The starting design is a 79-residue minibinder that lays two helices against its target, a transposase IS200-like domain-containing protein from Verrucomicrobiota.

Target sequence: MARPPKIPNLLRPDQDTIYFLTICVQDRIPILNNQAVWNACLQTILEFDRWHVFAFILMPDHVHALVAPYDRDHSVSDFSRWFKVGVRKKVKADWRWQEGSFDRLLRHDESASEKWEYMRHNPVRAGLVQEASDWPYQIGLHQ

Starting design: SEKIKEQEKILGEVMEMIQDMAKQFRDSGVSEEDIKKWVRTKLKQNVKYFELEDVVKNDKELDEDVDIIMDGVYNGNDQ

Structure prediction before any mutation:
């Protein structure tokens, strides 16, 4: 077996709770792909105690994440808002996030591991690197 | 019992997932102190979420499992 267990498959069986989330910089200005922003993203993610963050990738003008709440009382829009505030505060940003975010639930038949592989190849599709493993601004389940 | 064995399997899977993510935080430059705090928080939350209190009964057992994860991150083989 070469694939790790899917964390989403360990969540409660009666819930389809994994969100694919996209948060964009206002006007899509490509200013995010640097170490300071990456460190701010990681520190912000470390502070989230009500959410699983299974995968996260930082692109020049947006981020993608796979997330699930431990408690259905917390909305993904709250997660998005807290993430935005946390990152901006930590880098003392002079830029702004776009209002809102794109989110959707993964369907029951979607694999979080396969979705993460798709996300990891975003920098390759954008022509930023030749291999997904060369992109430094990513964290998530492998295999 | 079969219930306990299933819970121990789930706990092992949870700990592997947390360890994998912790190694990535380490490789990204997150401090060991911050990683240990995060590991403890996430393990505690997953024990509650998956109802594993029969196999992680108190803070002492939780901290033993945190130590196992942290040993894997800093003294284990990276795969």
């Amino acid at each position: 077996m070469a694939r790790p267990p899917k964390i989403p498959n360990l969540l409660r069986p009666d819930q389809d709770t994994i969100y694919f989330l996209t948060i964009c910089v206002q006007d899509r200005i490509p200013i995010l792909n640097n170490q300071a922003v990456w460190n701010a993203c990681l520190q912000t993610i470390l502070e989230f105690d009500r959410w699983h963050v299974f995968a996260f990738i930082l692109m020049p003008d947006h981020v993608h994440a796979l997330v699930a709440p431990y408690d259905r009382d917390h909305s993904v829009s709250d997660f998005s808002r807290w993430f935005k505030v946390g990152v901006r505060k930590k880098v003392k940003a002079d830029w702004r996030w776009q209002e809102g975010s794109f989110d959707r639930l993964l369907r029951h038949d979607e694999s979080a591991s396969e979705k993460w592989e798709y996300m990891r190849h975003n920098p390759v599709r954008a022509g930023l690197v030749q291999e997904a493993s060369d992109w430094p601004y990513q964290i998530g389940l492998h295999q | 019992s079969e219930k306990i064995k299933e819970q121990e399997k789930i706990l092992g899977e949870v700990m592997e997932m947390i360890q994998d993510m912790a190694k990535q935080f380490r490789d990204s430059g997150v401090s060991e102190e911050d990683i240990k705090k995060w590991v403890r928080t996430k393990l505690k939350q997953n024990v509650k979420y998956f109802e594993l209190e029969d196999v992680v009964k108190n803070d002492k057992e939780l901290d033993e499992d945190v130590d196992i994860i942290m040993d894997g991150v800093y003294n284990g083989n990276d795969q």

On the binder's first helix, Met21, Gln24 and Phe25 gather around the target's Ile139. Phe25 also covers target Leu42 and Leu46, together with Val30 from the following loop. The second helix is more polar in its contacts: Lys42, Gln45 and Asn46 make hydrogen bonds to the target's backbone around Asp49 and to its Tyr70. Further along, binder Phe50 and Glu51 meet the target's Leu10 to Arg12.

All structures and binding outcomes here come from computation, not measurement.

## Mutant 1: V30Y

What happens when V30Y puts an aromatic ring in the loop between the binder's helices?

It is predicted to weaken binding greatly. Val30 rests on the target's Leu42 and Leu46, whereas the tyrosine mutant cannot be placed reliably at all. The ring may be too bulky for this spot.

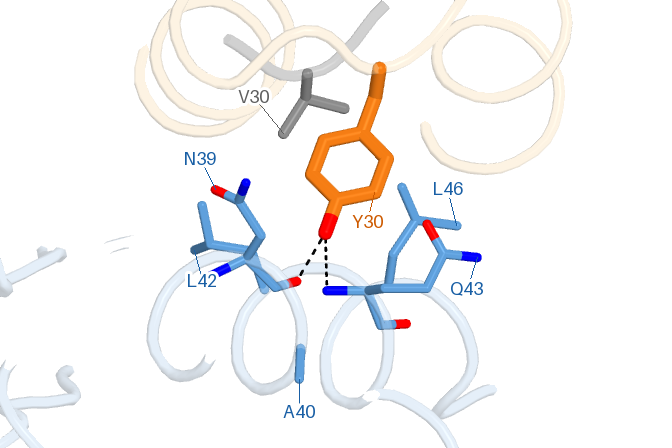
V30Y near target Leu42, Gln43 and Leu46, with the old side chain in gray, the new one in orange and target residues in blue. Throughout, dashed lines are the polar contacts of just the one model drawn; the description keeps to bonds found in a majority of the models.

## Mutant 2: D20F

How does the first helix respond to trading a charge for a ring through D20F?

The modelled interaction is about as strong as before, and the replacement is not kept. Asp20 only grazes the target's tail, while Phe20 lies against Leu141 and His142 there. Binder Gln45, however, loses its hydrogen bond to target Tyr70, which may offset the added contact.

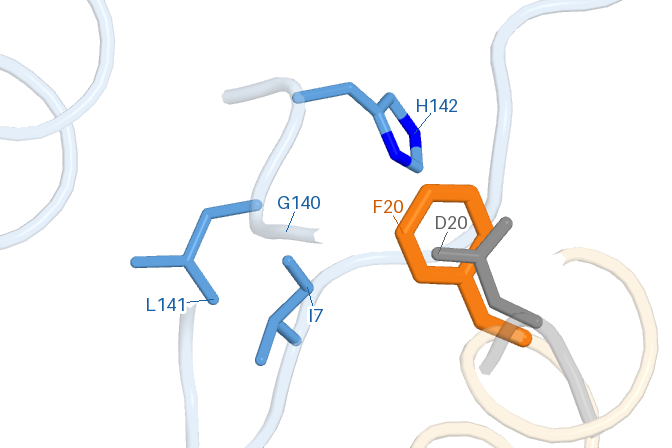
D20F beside target Gly140, Leu141 and His142.

## Mutant 3: Q24R, F25A, E51P

What follows from combining Q24R and F25A on the first helix with E51P in a loop?

A large predicted loss follows, and no dependable bound arrangement emerges. Gln24 had bonded to the target's Gly140 backbone, Phe25 had covered its hydrophobic patch, and Glu51 had paired with its Arg12. Removing the Phe25 ring is a plausible cause, though the replacements cannot be separated.

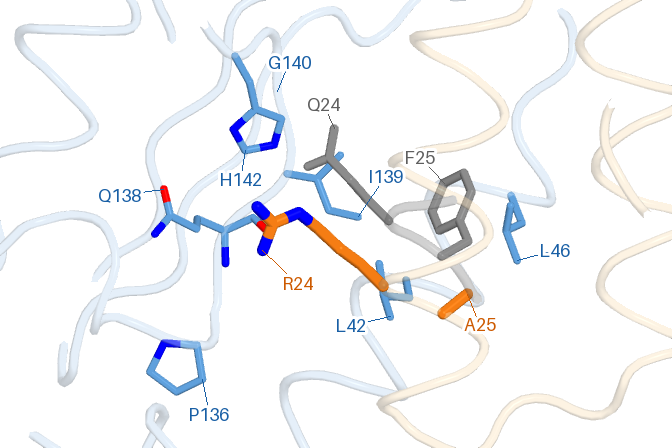
Q24R and F25A with target Leu42, Leu46, Ile139 and Gly140.

## Mutant 4: K42H

K42H exchanges a flexible amine on the second helix for an imidazole ring. What is the effect?

It is predicted to strengthen binding greatly, and this mutant becomes the working design. Lys42 bonded to the backbone of target Phe48 and Trp51. His42 keeps the Phe48 bond, settles against target Asp49 and Tyr70, and hydrogen-bonds to Tyr70, which binder Gln45 stops doing. Binder Met17 also gains contact with target His52. Histidine probably suits the site because it offers a flat surface as well as polar atoms.

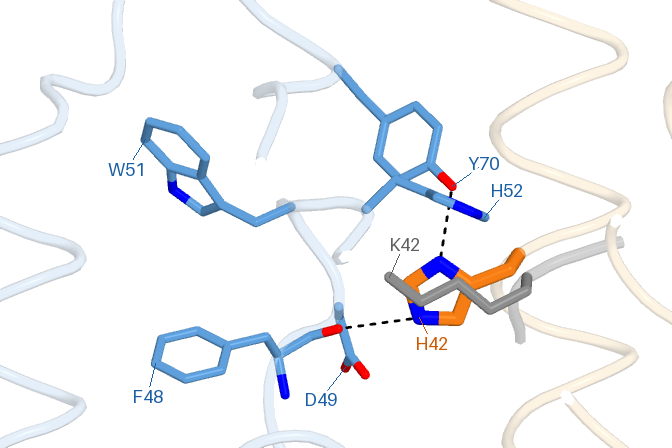
K42H among target Phe48, Asp49, Trp51 and Tyr70.

## Mutant 5: D20S, Q24K, F50I

How does the new working design fare with D20S, Q24K and F50I?

Predicted binding hardly moves, so none is adopted. Ser20 and Lys24 give up backbone hydrogen bonds to target His142 and Gly140, although the lysine still lies along target Ile139. Ile50 meets the target's Ile7 in place of Asn9 and Leu10. New contacts, such as binder Trp38 with target His52, may compensate.

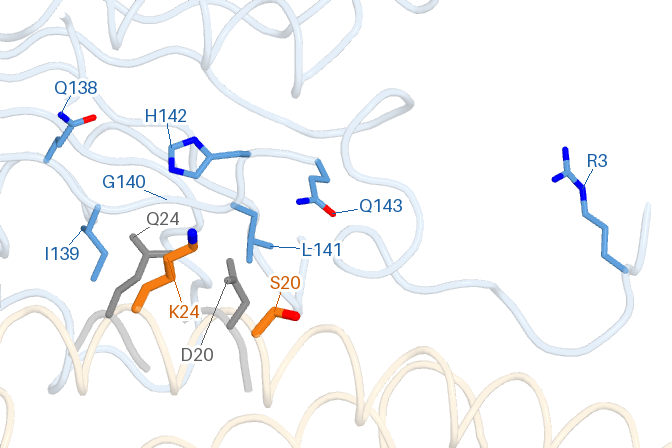
Q24K and D20S along the target's Ile139 to His142.

## Mutant 6: M17I, F50R, E51A

What do M17I, F50R and E51A do together?

They are expected to hurt badly. Met17 reached target Pro8, His52 and Leu141, but the shorter, branched isoleucine only brushes Leu141. Arg50 finds no lasting partner, and Ala51 cannot keep the salt bridge to target Arg12. The binder shifts, and its Asn46 loses the bond to target Tyr70. Any of these losses could contribute.

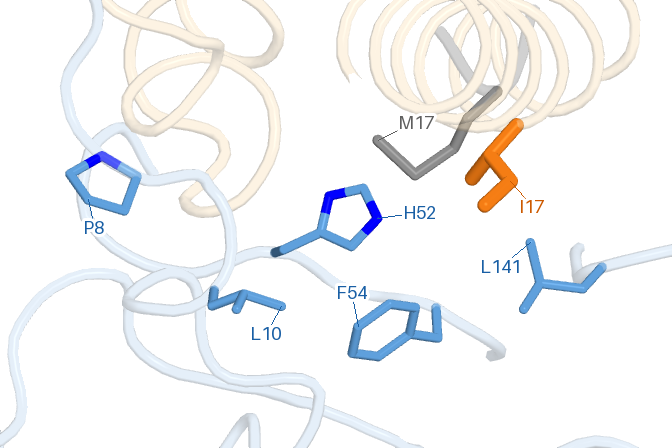
M17I facing target Pro8, His52, Phe54 and Leu141.

## Mutant 7: V30Y with His42

How does V30Y behave now that the binder carries His42?

It underperforms in silico by a wide margin. This time Tyr30 does sit on target Leu42, Gln43 and Leu46, even bonding to the Gln43 backbone, but binder Phe25 loses touch with Leu42. The rigid ring may win its contacts at the expense of a more valuable neighbour.

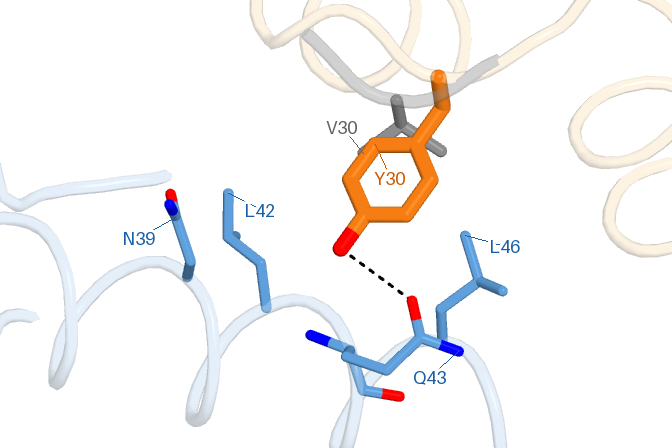
V30Y against target Asn39, Leu42, Gln43 and Leu46.

## Mutant 8: E16D, Q24I, Q45R

Where does the combination of E16D, Q24I and Q45R lead?

The modelled interaction gets much weaker. Asp16 drops the salt bridge to target Lys6, and Ile24 has no polar group for the target's Gly140 backbone. Arg45 pairs with target Asp49 but comes close to the like charge of target Arg50. Binder Met17, Met21 and Phe25 all shed contacts, suggesting a less well seated first helix.

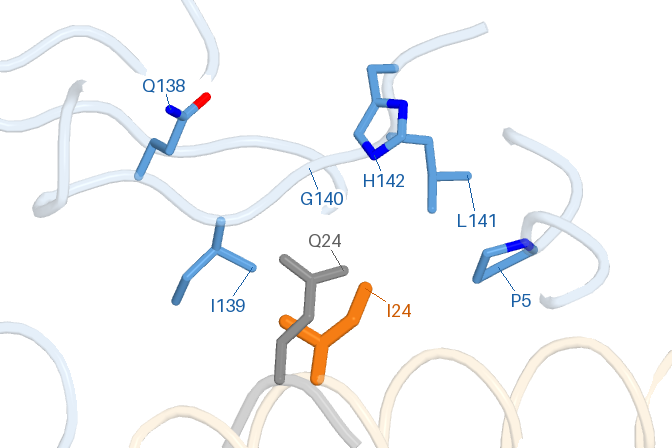
Q24I next to target Ile139 and Gly140.

## Mutant 9: E16S

Does E16S alone, on the first helix, make a difference?

No real change in binding is predicted, and Glu16 stays. Its salt bridge to target Lys6 dwindles to a glancing contact with serine. That ion pair seems to be worth little, so its loss probably does not explain the previous mutant.

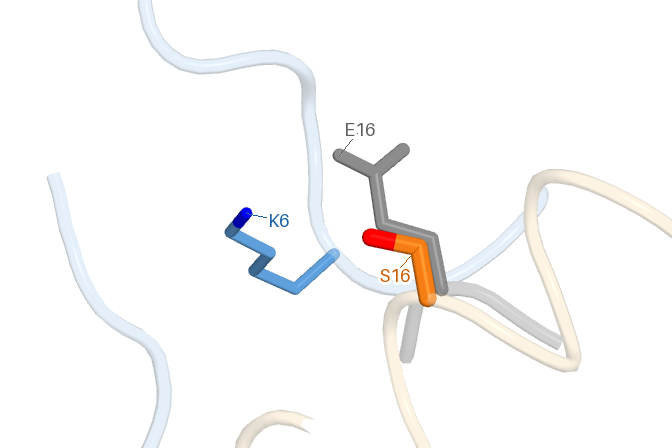
E16S and the target's Lys6.

## Mutant 10: D20S, H42R, Q45K

What if D20S joins H42R and Q45K, which add positive charge to the second helix?

The result is a large predicted loss. Arg42 and Lys45 retain the backbone bonds to target Phe48 and Asp49, yet neither forms a salt bridge with Asp49, and arginine lacks histidine's bond to target Tyr70. Ser20 gives up the bond to target His142, while binder Met17 leaves target Pro8 and His52. The damage may be shared among these changes.

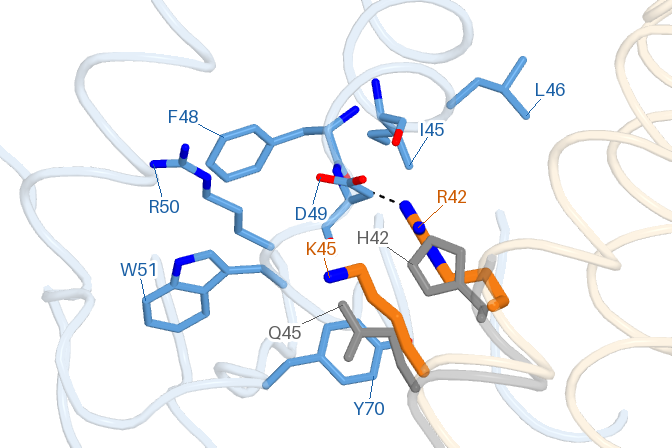
H42R and Q45K around target Phe48, Asp49 and Tyr70.

## Mutant 11: D20S, Q45V, F50Y

And if D20S comes with Q45V and F50Y instead?

This set is expected to hurt. Val45 still touches target Tyr70, but its side chain cannot bond to the target's Asp49 backbone. Ser20 loses the bond to target His142, and binder Met17 slips off target Pro8. A new hydrogen bond from Tyr50 to the backbone of target Leu10 apparently does not make up the difference.

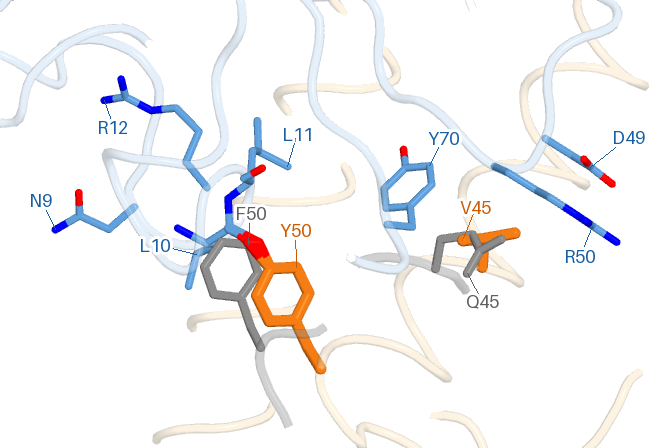
F50Y and Q45V with target Leu10, Leu11, Asp49 and Tyr70.

## Mutant 12: V30L, W38M, H42Y

How do V30L, W38M and H42Y affect the binder's loop and second helix?

Together they are predicted to weaken binding sharply. Leu30 and Met38 both keep contact with target Leu46. Tyr42, though, turns to target His52 and abandons the histidine's network with target Phe48, Asp49 and Tyr70. That looks like the main cost, although H42Y is not tested alone.

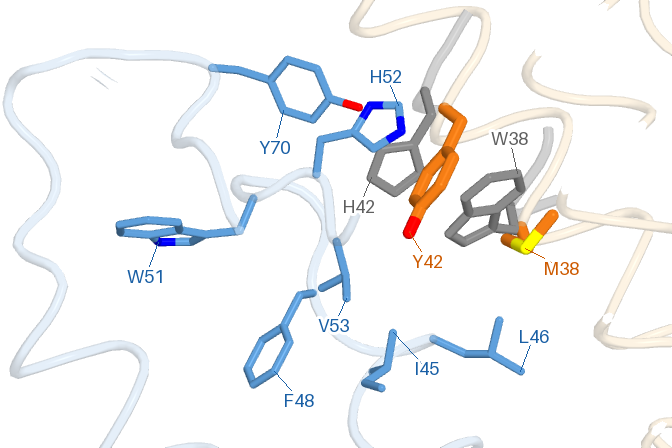
H42Y and W38M near target Leu46, Phe48, His52 and Tyr70.

## Mutant 13: M17T, F25I, F50Y

What comes of M17T and F25I, both branched replacements, alongside F50Y?

The mutant heavily underperforms in silico. Thr17 keeps target Leu141 but misses Pro8 and His52, and Ile25 keeps target Leu46 but misses Leu42 and Ile139. Tyr50 bonds to the backbone of target Leu10 and Leu11. The smaller side chains probably leave the hydrophobic interface underfilled.

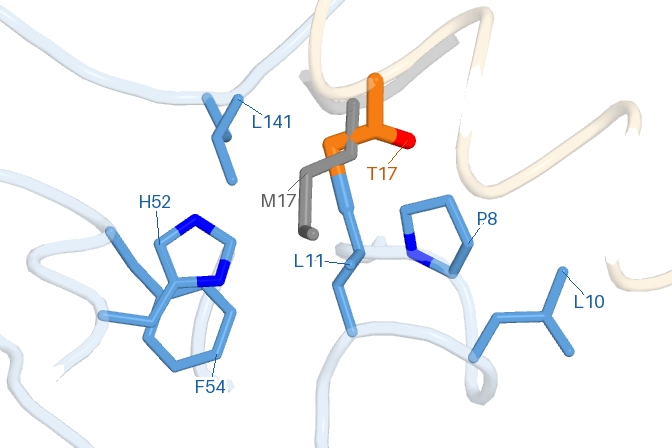
M17T among target Pro8, His52 and Leu141.

## Mutant 14: F25K

What does the single replacement F25K do on the first helix?

It is expected to hurt severely, and no trustworthy placement of the binder is found. Phe25 spans target Leu42, Leu46 and Ile139. Lysine would remove the ring and bring a charge into this oily patch, which likely explains the loss.

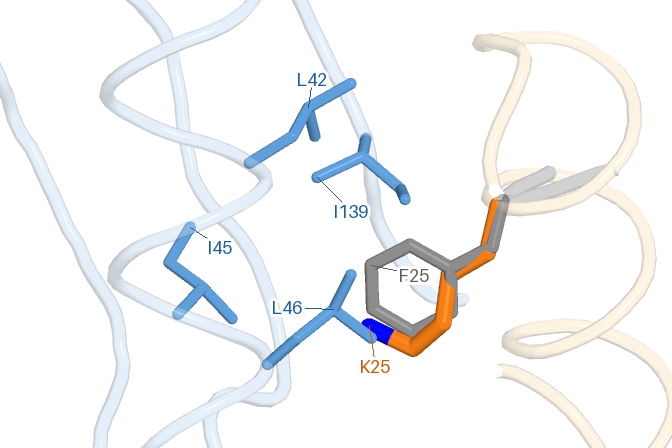
F25K, laid onto the earlier design's pose, with target Leu42, Ile45, Leu46 and Ile139.

## Mutant 15: M21Q, S28H, Q45N

How do the polar replacements M21Q, S28H and Q45N fare?

They bring a predicted gain, and all enter the working design. Met21 lay on target Ile139 and Gly140, whereas Gln21 hydrogen-bonds to target His52 and the Val53 backbone. Ser28 scarcely reached the target, but His28 nestles against its Trp38, Leu42 and Ile139, bonding to that tryptophan and to the Gln138 backbone. Asn45 preserves the contacts of Gln45. Positions 21 and 28 are thus the likelier contributors, though neither is isolated.

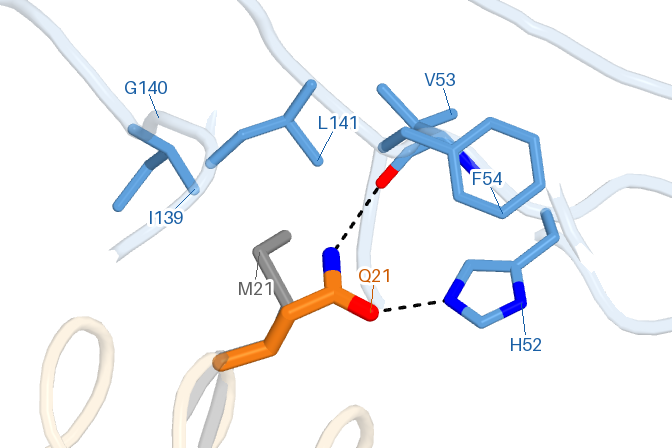
M21Q between target His52, Val53, Ile139 and Gly140.

## Mutant 16: D20F, V30M, E51G

What happens when D20F returns in the company of V30M and E51G?

The modelled interaction gets stronger, making this the working design. Phe20 covers target Leu141 as well as His142. Met30 extends from target Leu46 to Leu42 and Gln43, and binder Phe25 gains target Ile45, although Gln21 loses its bond to target Val53. Position 51 has no stable contact before or after. Flexible methionine may fit where tyrosine did not, but the credit belongs to the set.

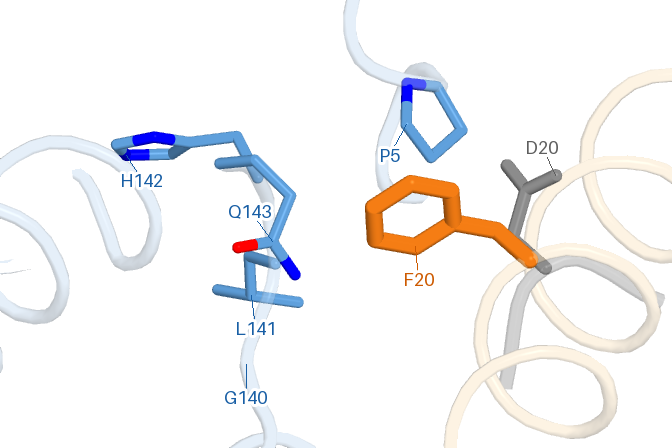
D20F by the target's Leu141, His142 and Gln143.

## Mutant 17: D34P, N45Q, F50K

Do D34P, N45Q and F50K, all on the second helix, alter the picture?

The mutant roughly ties in silico and is set aside. Pro34, like the aspartate, only skims target Leu46, and Gln45 does what Asn45 did. Lys50 stays on target Leu10, bonds to its backbone and forms a salt bridge with target Asp16. The contacts do not explain why these additions bring no net benefit.

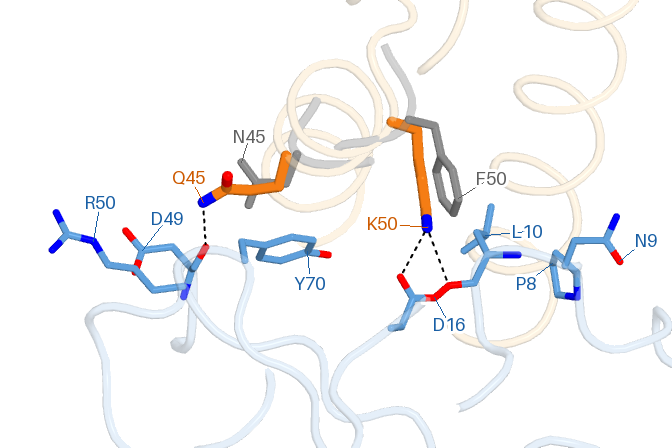
F50K and N45Q with target Leu10, Asp16, Asp49 and Tyr70.

## Mutant 18: F20N, M30V, H42M

What is the combined effect of F20N, M30V and H42M?

They are predicted to weaken binding. Asn20 keeps only a faint contact with target His142, and Val30 retreats to target Leu46. Met42 touches target Tyr70 but makes none of the histidine's hydrogen bonds. Each position gives something up, so each may contribute.

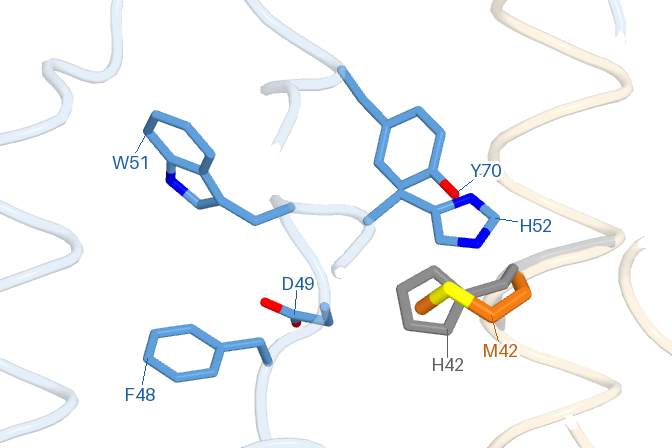
H42M beside target Phe48, Asp49 and Tyr70.

## Mutant 19: H28Q, H42M, N45R

How does H42M fare when joined by H28Q and N45R?

The modelled interaction gets far weaker. The binder shifts, with Met42 leaving target Tyr70 and Arg45 bonding to the backbone of target Ile45 and Leu46 instead of Asp49. Gln28 keeps a bond to target Trp38 but lacks the ring's packing, and binder Met17 comes off target His52 and Phe54. The replaced residues probably help hold the helices in register.

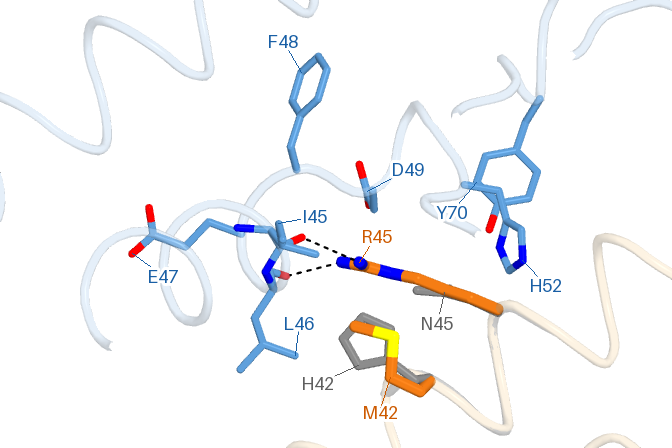
N45R and H42M near target Ile45, Leu46, Asp49 and Tyr70, with the old binder laid onto the new pose.

## The overall design and its lessons

Mutant 16 is the best design and far outperforms the start in silico. It carries D20F, M21Q, S28H, V30M, K42H, Q45N and E51G.

Final sequence: SEKIKEQEKILGEVMEMIQFQAKQFRDHGMSEEDIKKWVRTHLKNNVKYFGLEDVVKNDKELDEDVDIIMDGVYNGNDQ

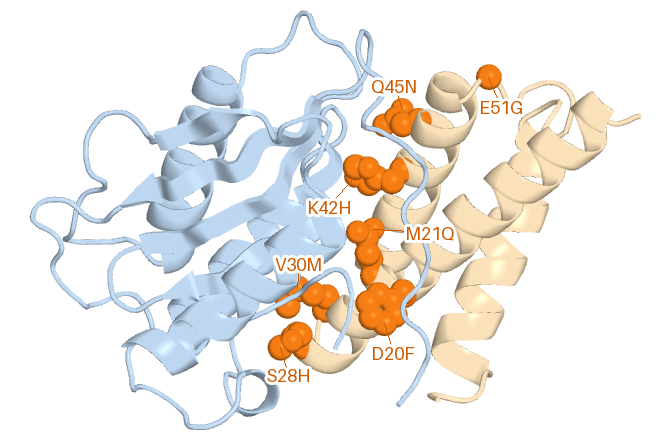
The whole final complex, with the target in pale blue, the binder in pale orange and side chains that differ from the start as orange spheres.

The predictions favor a binder that covers the target's Leu42, Ile45, Leu46 and Ile139 with large hydrophobic side chains: Phe25 at the centre, flanked by Met30 and the binder's Trp38. They also favor a long, unbranched Met17 reaching target Pro8, His52 and Phe54.

Around that core, they favor polar side chains that both pack and hydrogen-bond. The clearest case is His42, against target Phe48, Asp49 and Tyr70. Support for the others comes from grouped replacements: His28 at target Trp38, Gln21 at target His52, Gln24 at the target's Gly140 backbone, and asparagine or glutamine at position 45 for its Asp49 backbone. Binder positions 16, 20, 50 and 51 appear more forgiving.

On the binder, the predictions argue against lysine at 25 and tyrosine at 30. With less certainty, they also discourage smaller side chains at 17 and 25, positive charge at 45, and giving up the histidine at 42.